A leucine on one of the target's helices stands out in this largely polar site, forming a nonpolar patch with a second leucine and a valine. The target is a bacterial Pleckstrin homology domain-containing protein from Bacillota, and the binder is a helical miniprotein of 75 residues.

Target sequence: MIDFKDSRFIITDKKSNTNVHKNIQAMLNDEERVVEFYVSEKFPVPSEILFTTKRIIICTYEDPELPIFSFLPYSKFIAFSVKNFNQDELENELELYSYYINKMSFEFPGRYDLSLIAKLIGNAIG

Starting binder: LSKHEREVIEAASDLKAAAQNVENAAAALKLAIELVEEGPTPSSLSNLEEHTGNFEEAIRNKEEAGRELKRKIGQ

Computed backbone of the complex, before any changes:
């Protein structure tokens, strides 16, 4: 089971939100929708990261056959920051802060615009 | 369950998943449109184009799953 305290995920790819697996769909709340769907191929472990209308869902594949699902409601974070350069040679970054996790960060290739994620999290946090 | 019944249930489950993906794509598209309405930028317009394409793909996938279910029922 992954420890999210001071964690960092390096995003390597983006999937269409039209490719959400049935077992993930089954775990969504009735009105919850997947907005963005990312992949971290290696760091810290192979992961799928979904930004929904209410929370972050992280599927970790320490065992490729037995994924672990972690659910991180936006409303439980106290602050966030976004670095949104939107240039291929630079990295974009999302940082989320809470008392018990301290800092959780996601590094994205600069081609991945974070404005939509920032809107989702900002609506939930304020 | 018979083989036919299992194939129909599987096709129905696939249609259900495809329908959920249309709802995901629609929600993301709505948010992308709202960003553009707040102020169009090259990045917000590119994001809108991406999510428009995702929505169109989700619709095509749902239509294909619907045709497959109908085909399985008729076997």
């Amino acid at each position: 089971m992954i420890d999210f305290k001071d964690s960092r995920f390096i995003i390597t790819d983006k999937k269409s939100n039209t490719n959400v697996h049935k077992n993930i769909q089954a775990m969504l709340n009735d009105e919850e929708r997947v907005v963005e769907f990312y992949v971290s191929e290696k760091f810290p472990v192979p992961s799928e990261i979904l930004f929904t209308t209410k929370r972050i869902i992280i599927c970790t594949y320490e065992d490729p056959e037995l994924p672990i699902f972690s659910f991180l409601p936006y409303s439980k974070f106290i602050a966030f920051s976004v670095k949104n350069f939107n240039q291929d040679e630079l990295e974009n970054e999302l940082e989320l802060y809470s008392y018990y996790i301290n800092k959780m960060s996601f590094e994205f290739p600069g081609r991945y615009d974070l404005s939509l994620i920032a809107k989702l999290i900002g609506n939930a946090i304020g | 369950l018979s083989k036919h019944e299992r194939e129909v249930i599987e096709a129905a489950s696939d249609l259900k998943a495809a329908a959920q993906n249309v709802e995901n794509a629609a929600a993301a598209l709505k948010l992308a449109i709202e960003l553009v309405e707040e102020g169009p930028t090259p990045s917000s317009l590119s994001n809108l184009e991406e999510h428009t394409g995702n929505f169109e793909e989700a619709i095509r996938n749902k239509e294909e799953a619907g045709r497959e279910l109908k085909r399985k029922i008729g076997q």

All structures and outcomes here are computed, with each effect drawn from comparing modelled interfaces rather than from measurement. Each variant is built on, and compared with, the current lead, initially the starting binder. Residues belong to the binder unless assigned to the target.

## Variant 1: E23K, L31F, S43F, A58I

Glu23 forms a salt bridge with target Arg33, and Leu31 rests on the target's Val35, Leu116 and Leu120. Ser43 hydrogen-bonds to target Asp113, while Ala58 touches target Thr18. Mutating all four has a strongly negative predicted effect, and no reliable pose emerges. Crowding by phenylalanine or repulsion between lysine and arginine could contribute.

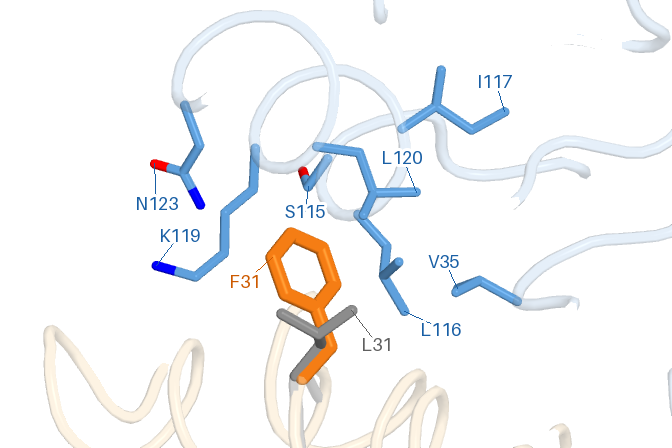
L31F, overlaid on the earlier pose near target Val35, Leu116 and Leu120, with the old side chain gray, the new orange and the target blue. Dashes in these pictures mark polar contacts in a single prediction; only those that persist from model to model count as bonds in the text.

## Variant 2: L31M, L35I, E50D, N61L

Besides Leu31 on the nonpolar patch, this changes Leu35, against target Ser115; Glu50, paired with target Lys14; and Asn61, which has no lasting contact. Predicted affinity falls. Met31 and Ile35 keep the same partners and Leu61 stays clear, but Asp50 loses the salt bridge, perhaps because it is shorter. No single mutation can be blamed.

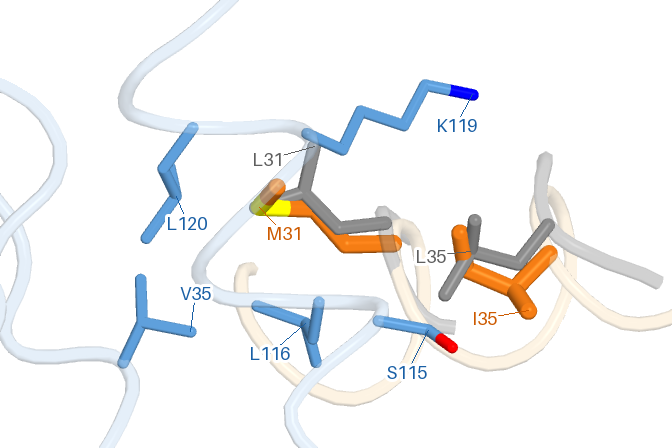
L31M and L35I beside target Val35, Ser115, Leu116 and Leu120.

## Variant 3: E23W, L31Y, S43N, E57Q

Glu23, Leu31 and Ser43 give up their contacts with target Arg33, the patch and Asp113 to new residues, and Glu57, which grazes target Ser16 and Thr18, also changes. The result is a poorer predicted binder with an uncertain pose. An aromatic ring at 31 may fit badly, though the other mutations cloud that inference.

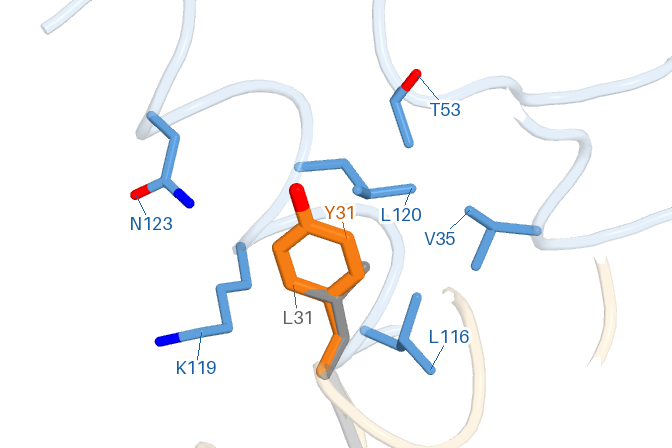
L31Y among target Val35, Leu116, Lys119 and Leu120.

## Variant 4: S43R, A58P

On the second helix, Ser43 hydrogen-bonds to target Asp113 and Ala58 meets target Thr18. The predicted effect of replacing both is positive, making this the current lead. Arg43 lies against target Asn86 and Asp113, and Pro58 still touches Thr18. Asn21 and Asn24 gain backbone hydrogen bonds to the target's 17–20 loop, while Glu50 loses its salt bridge and some patch contacts lapse. A small shift in seating may explain the gain.

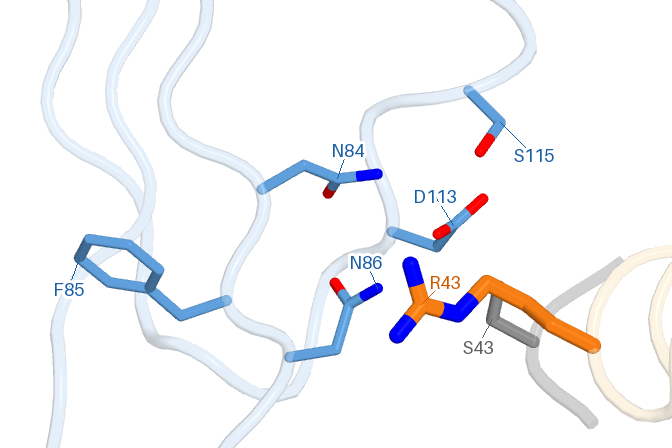
S43R beside target Asn86 and Asp113.

## Variant 5: N47I

Asn47, on the second helix, only brushes target Leu116. With isoleucine there, predicted affinity rises, and the mutation is carried forward. Ile47 packs against Leu116. Since nothing else is mutated, the gain belongs to this position, probably because a hydrocarbon side chain covers leucine better than a polar amide does.

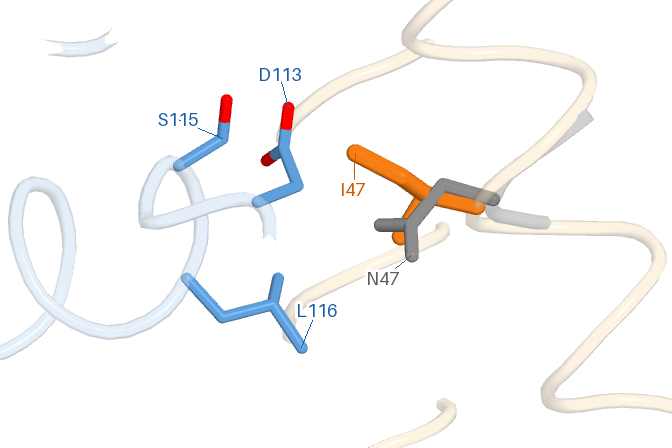
N47I next to target Leu116.

## Variant 6: A25Y, A27K, L31N, R43E

Ala25 skims target Asn17 and Thr18, and Ala27 touches target Arg33. Leu31 now contacts the target's Val35, Lys119 and Leu120, while Arg43 pairs with target Asp113. This is a much poorer predicted binder, without a dependable pose. Plausible causes include a polar residue on the patch and like charges facing each other at 27 and 43.

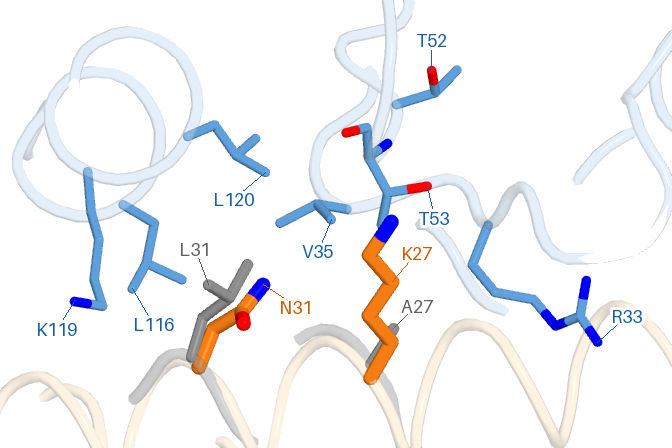
L31N and A27K, overlaid on the earlier pose near target Arg33, Val35 and Leu120.

## Variant 7: A17V, E34Y

Both mutated residues face target lysines: Ala17 touches Lys22, and Glu34 forms a salt bridge with Lys119. The predicted effect is negative. Val17 and Tyr34 still touch these lysines, but tyrosine cannot form the ion pair, and Glu10 also loses a bridge to target Lys22. Weaker charge pairing is a likely explanation.

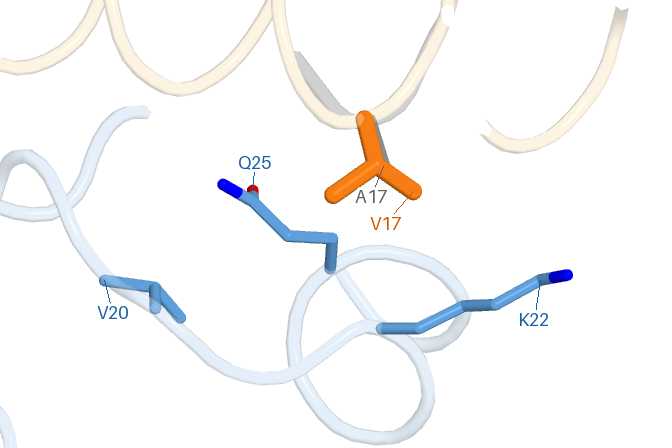
A17V near target Val20, Lys22 and Gln25.

## Variant 8: E23G

Glu23 lies along target Arg33 in a salt bridge. Removing its side chain leaves predicted affinity essentially unchanged, and the current lead stays. Gly23 hardly reaches the arginine, so the bridge seems to add little, perhaps because water competes for both charges.

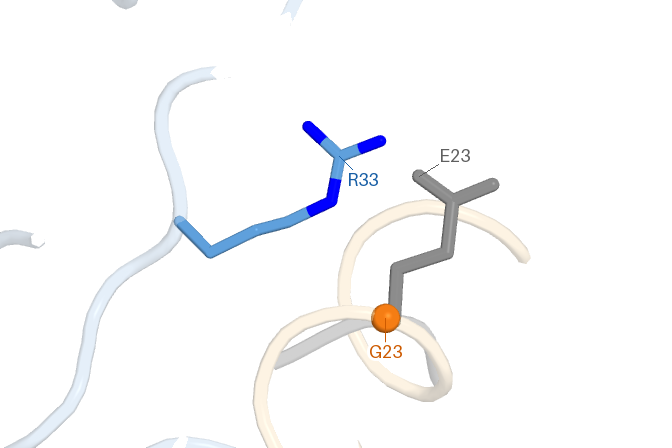
E23G opposite target Arg33.

## Variant 9: A32N, N54Y

Ala32 is at the fringe of target Leu116, and Asn54 lightly touches the target's Ser16, Asn17 and Thr18. Predicted affinity falls with this pair. Asn32 now presses on Leu116, while Ile47 trades that leucine for target Asp113; Tyr54 only grazes Thr18. The amide may be displacing a better nonpolar partner, though the tyrosine could also cost something.

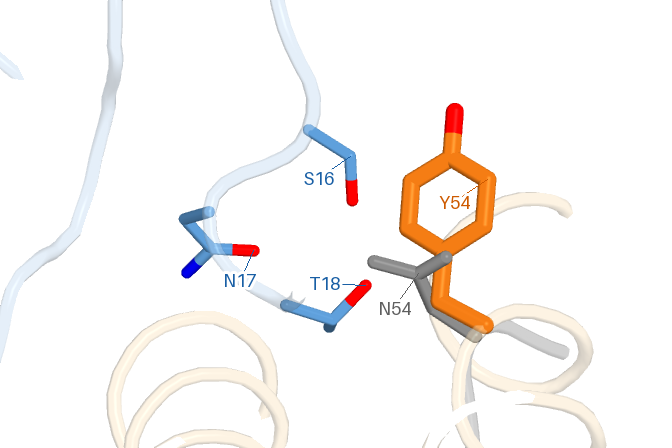
N54Y by target Ser16, Asn17 and Thr18.

## Variant 10: I47Y

Ile47 sits against target Leu116. Tyrosine in its place gives a poorer predicted binder. Tyr47 keeps that contact, touches target Asp113 and hydrogen-bonds to target Glu36, so the contacts alone do not explain the loss. A compact aliphatic side chain may simply fit better.

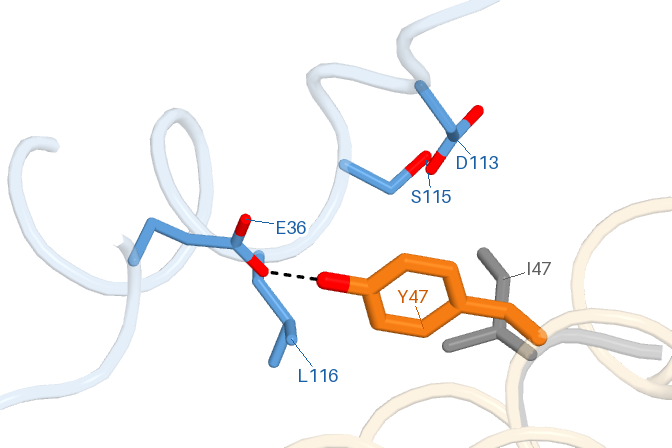
I47Y among target Glu36, Asp113 and Leu116.

## Variant 11: I9R, A17N, N21Q, H51R

Ile9 has no stable target contact, and Ala17 touches target Lys22. Asn21 hydrogen-bonds to the target's 18–20 backbone and Gln25, while His51 rests on target Leu116. The predicted effect is positive, and all four mutations enter the current lead.

Arg51 keeps the leucine contact, forms a salt bridge with target Glu36 and hydrogen-bonds to target Asn17, despite the nearby positive charge of target Lys14. Gln21 spreads along the loop, the binder's Asn17 stays on Lys22, and Arg9 remains away from the interface. Arginine's combination of hydrocarbon stem and charged tip may suit position 51, but its share is not isolated.

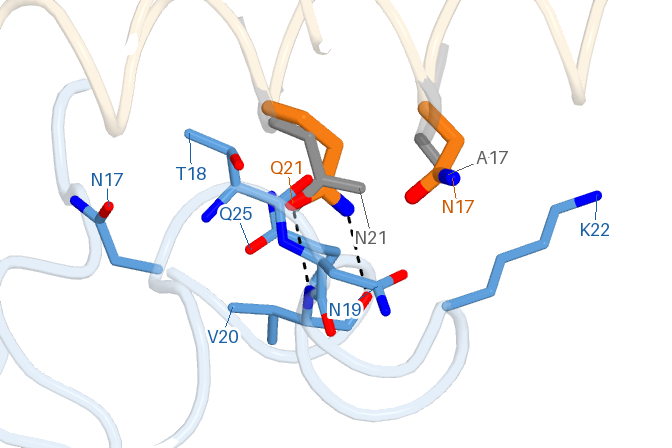
N21Q and A17N along target residues 17–20, Lys22 and Gln25.

## Variant 12: N17A, Q21N, R43S, P58A

Four positions revert to their starting residues: Asn17 on target Lys22, Gln21 on the loop, Arg43 on target Asn86 and Asp113, and Pro58 on target Thr18. Predicted affinity falls sharply. Each restored residue keeps some contact, but the salt bridge at 43 goes, and Asn24 loses its hydrogen bond to target Gln25. These modest changes do not readily explain so large a drop.

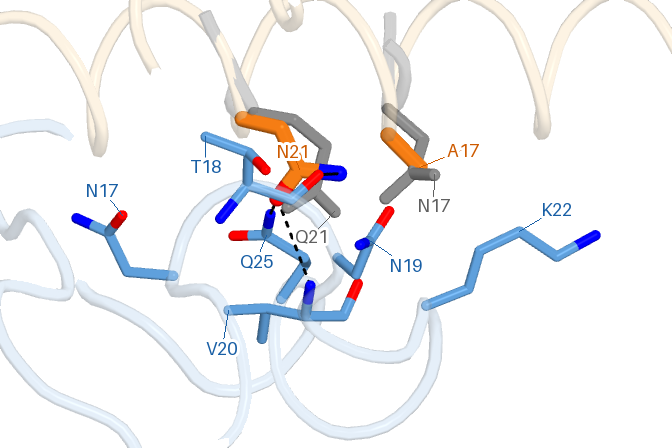
Q21N and N17A facing target residues 17–20, Lys22 and Gln25.

## Variant 13: S13A, Q21N, I33K, R43S

The reversions of Gln21 and Arg43 now accompany changes to Ser13, which hydrogen-bonds to target Lys22, and Ile33, which lacks a steady partner. The predicted effect is about neutral, and the current lead is kept. Ala13 and Lys33 make no lasting contact, while Asn21 and Ser43 hydrogen-bond to the target's loop and Asp113, respectively. Comparison with variant 12 suggests that the binder's Asn17, Pro58 or both matter, unless the two new mutations compensate.

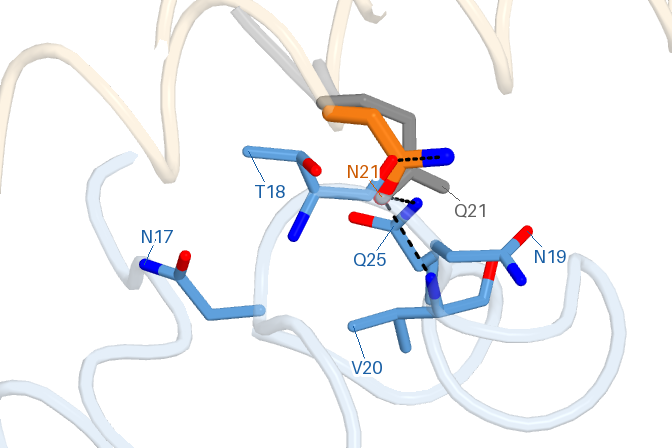
Q21N against target residues 17–20 and Gln25.

## Variant 14: L35K

Leu35 now spans the target's Ser115, Leu116 and Lys119. Lysine here makes a far poorer predicted binder. Lys35 touches only Lys119, and Arg51 loses its contacts with target Asn17 and Leu116. The likely cost is uncovering nonpolar surface while placing two positive charges together.

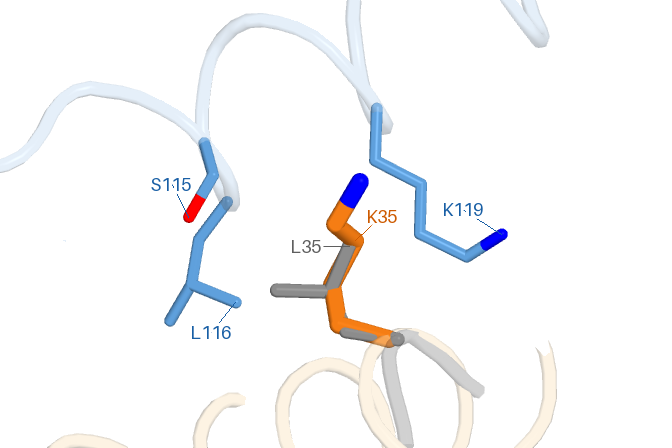
L35K near target Ser115, Leu116 and Lys119.

## Variant 15: E23G, L35I

This variant removes the bridge from Glu23 to target Arg33 and again changes Leu35, on target Ser115, Leu116 and Lys119. Predicted affinity holds roughly steady, so neither mutation is adopted. Gly23 scarcely meets the arginine, but Ile35 keeps all three partners. Nonpolar character apparently matters more at 35 than exact branching.

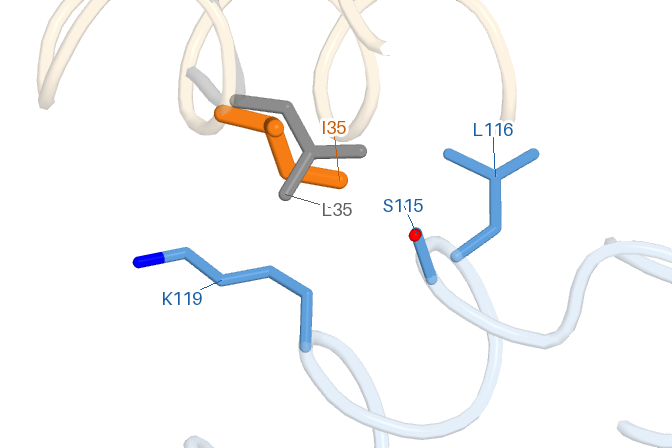
L35I against target Ser115, Leu116 and Lys119.

## Variant 16: Q20N, E23G

Gln20 makes only glancing contact with target Gln25, and Glu23 pairs with target Arg33. The predicted effect is negligible, leaving the current lead in place. Asn20 settles against Gln25 as Gln21 loses that contact, possibly an even trade, and the salt bridge again appears dispensable.

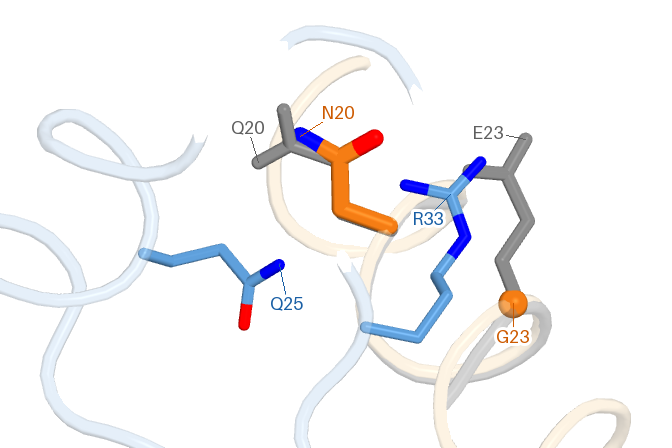
Q20N and E23G near target Gln25 and Arg33.

## What the target wants

Variant 11 is the best overall and a far better predicted binder than the start, with a confidently modelled interface. It carries I9R, A17N, N21Q, S43R, N47I, H51R and A58P.

Final binder: LSKHEREVREAASDLKNAAQQVENAAAALKLAIELVEEGPTPRSLSILEERTGNFEEPIRNKEEAGRELKRKIGQ

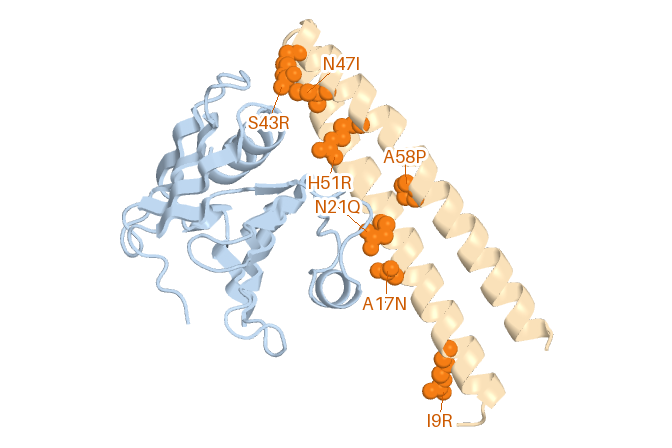
The final complex, with the target pale blue, the binder pale orange and the side chains that differ from the start as orange spheres.

The predictions favor aliphatic side chains around the target's Leu116, Leu120 and Val35: isoleucine at 47, leucine or isoleucine at 35, and leucine at 31, although 31 is never mutated alone. Around that core, they favor a polar rim, with amides at 21 and 24 bonding to the target's backbone and acids at 14, 34 and 38 facing target Lys22 and Lys119. Positions 14, 24 and 38 remain untested. Arg51 opposite target Glu36, Asn17 by target Lys22 and Pro58 on target Thr18 are supported only in combination. Positions 20, 23 and 43 look more tolerant, and asparagine can serve at 21.

The clearest things to avoid are lysine at 35 and tyrosine at 47. Combined mutations also caution against aromatic or polar residues at 31, an amide at 32 and losing the acid at 34.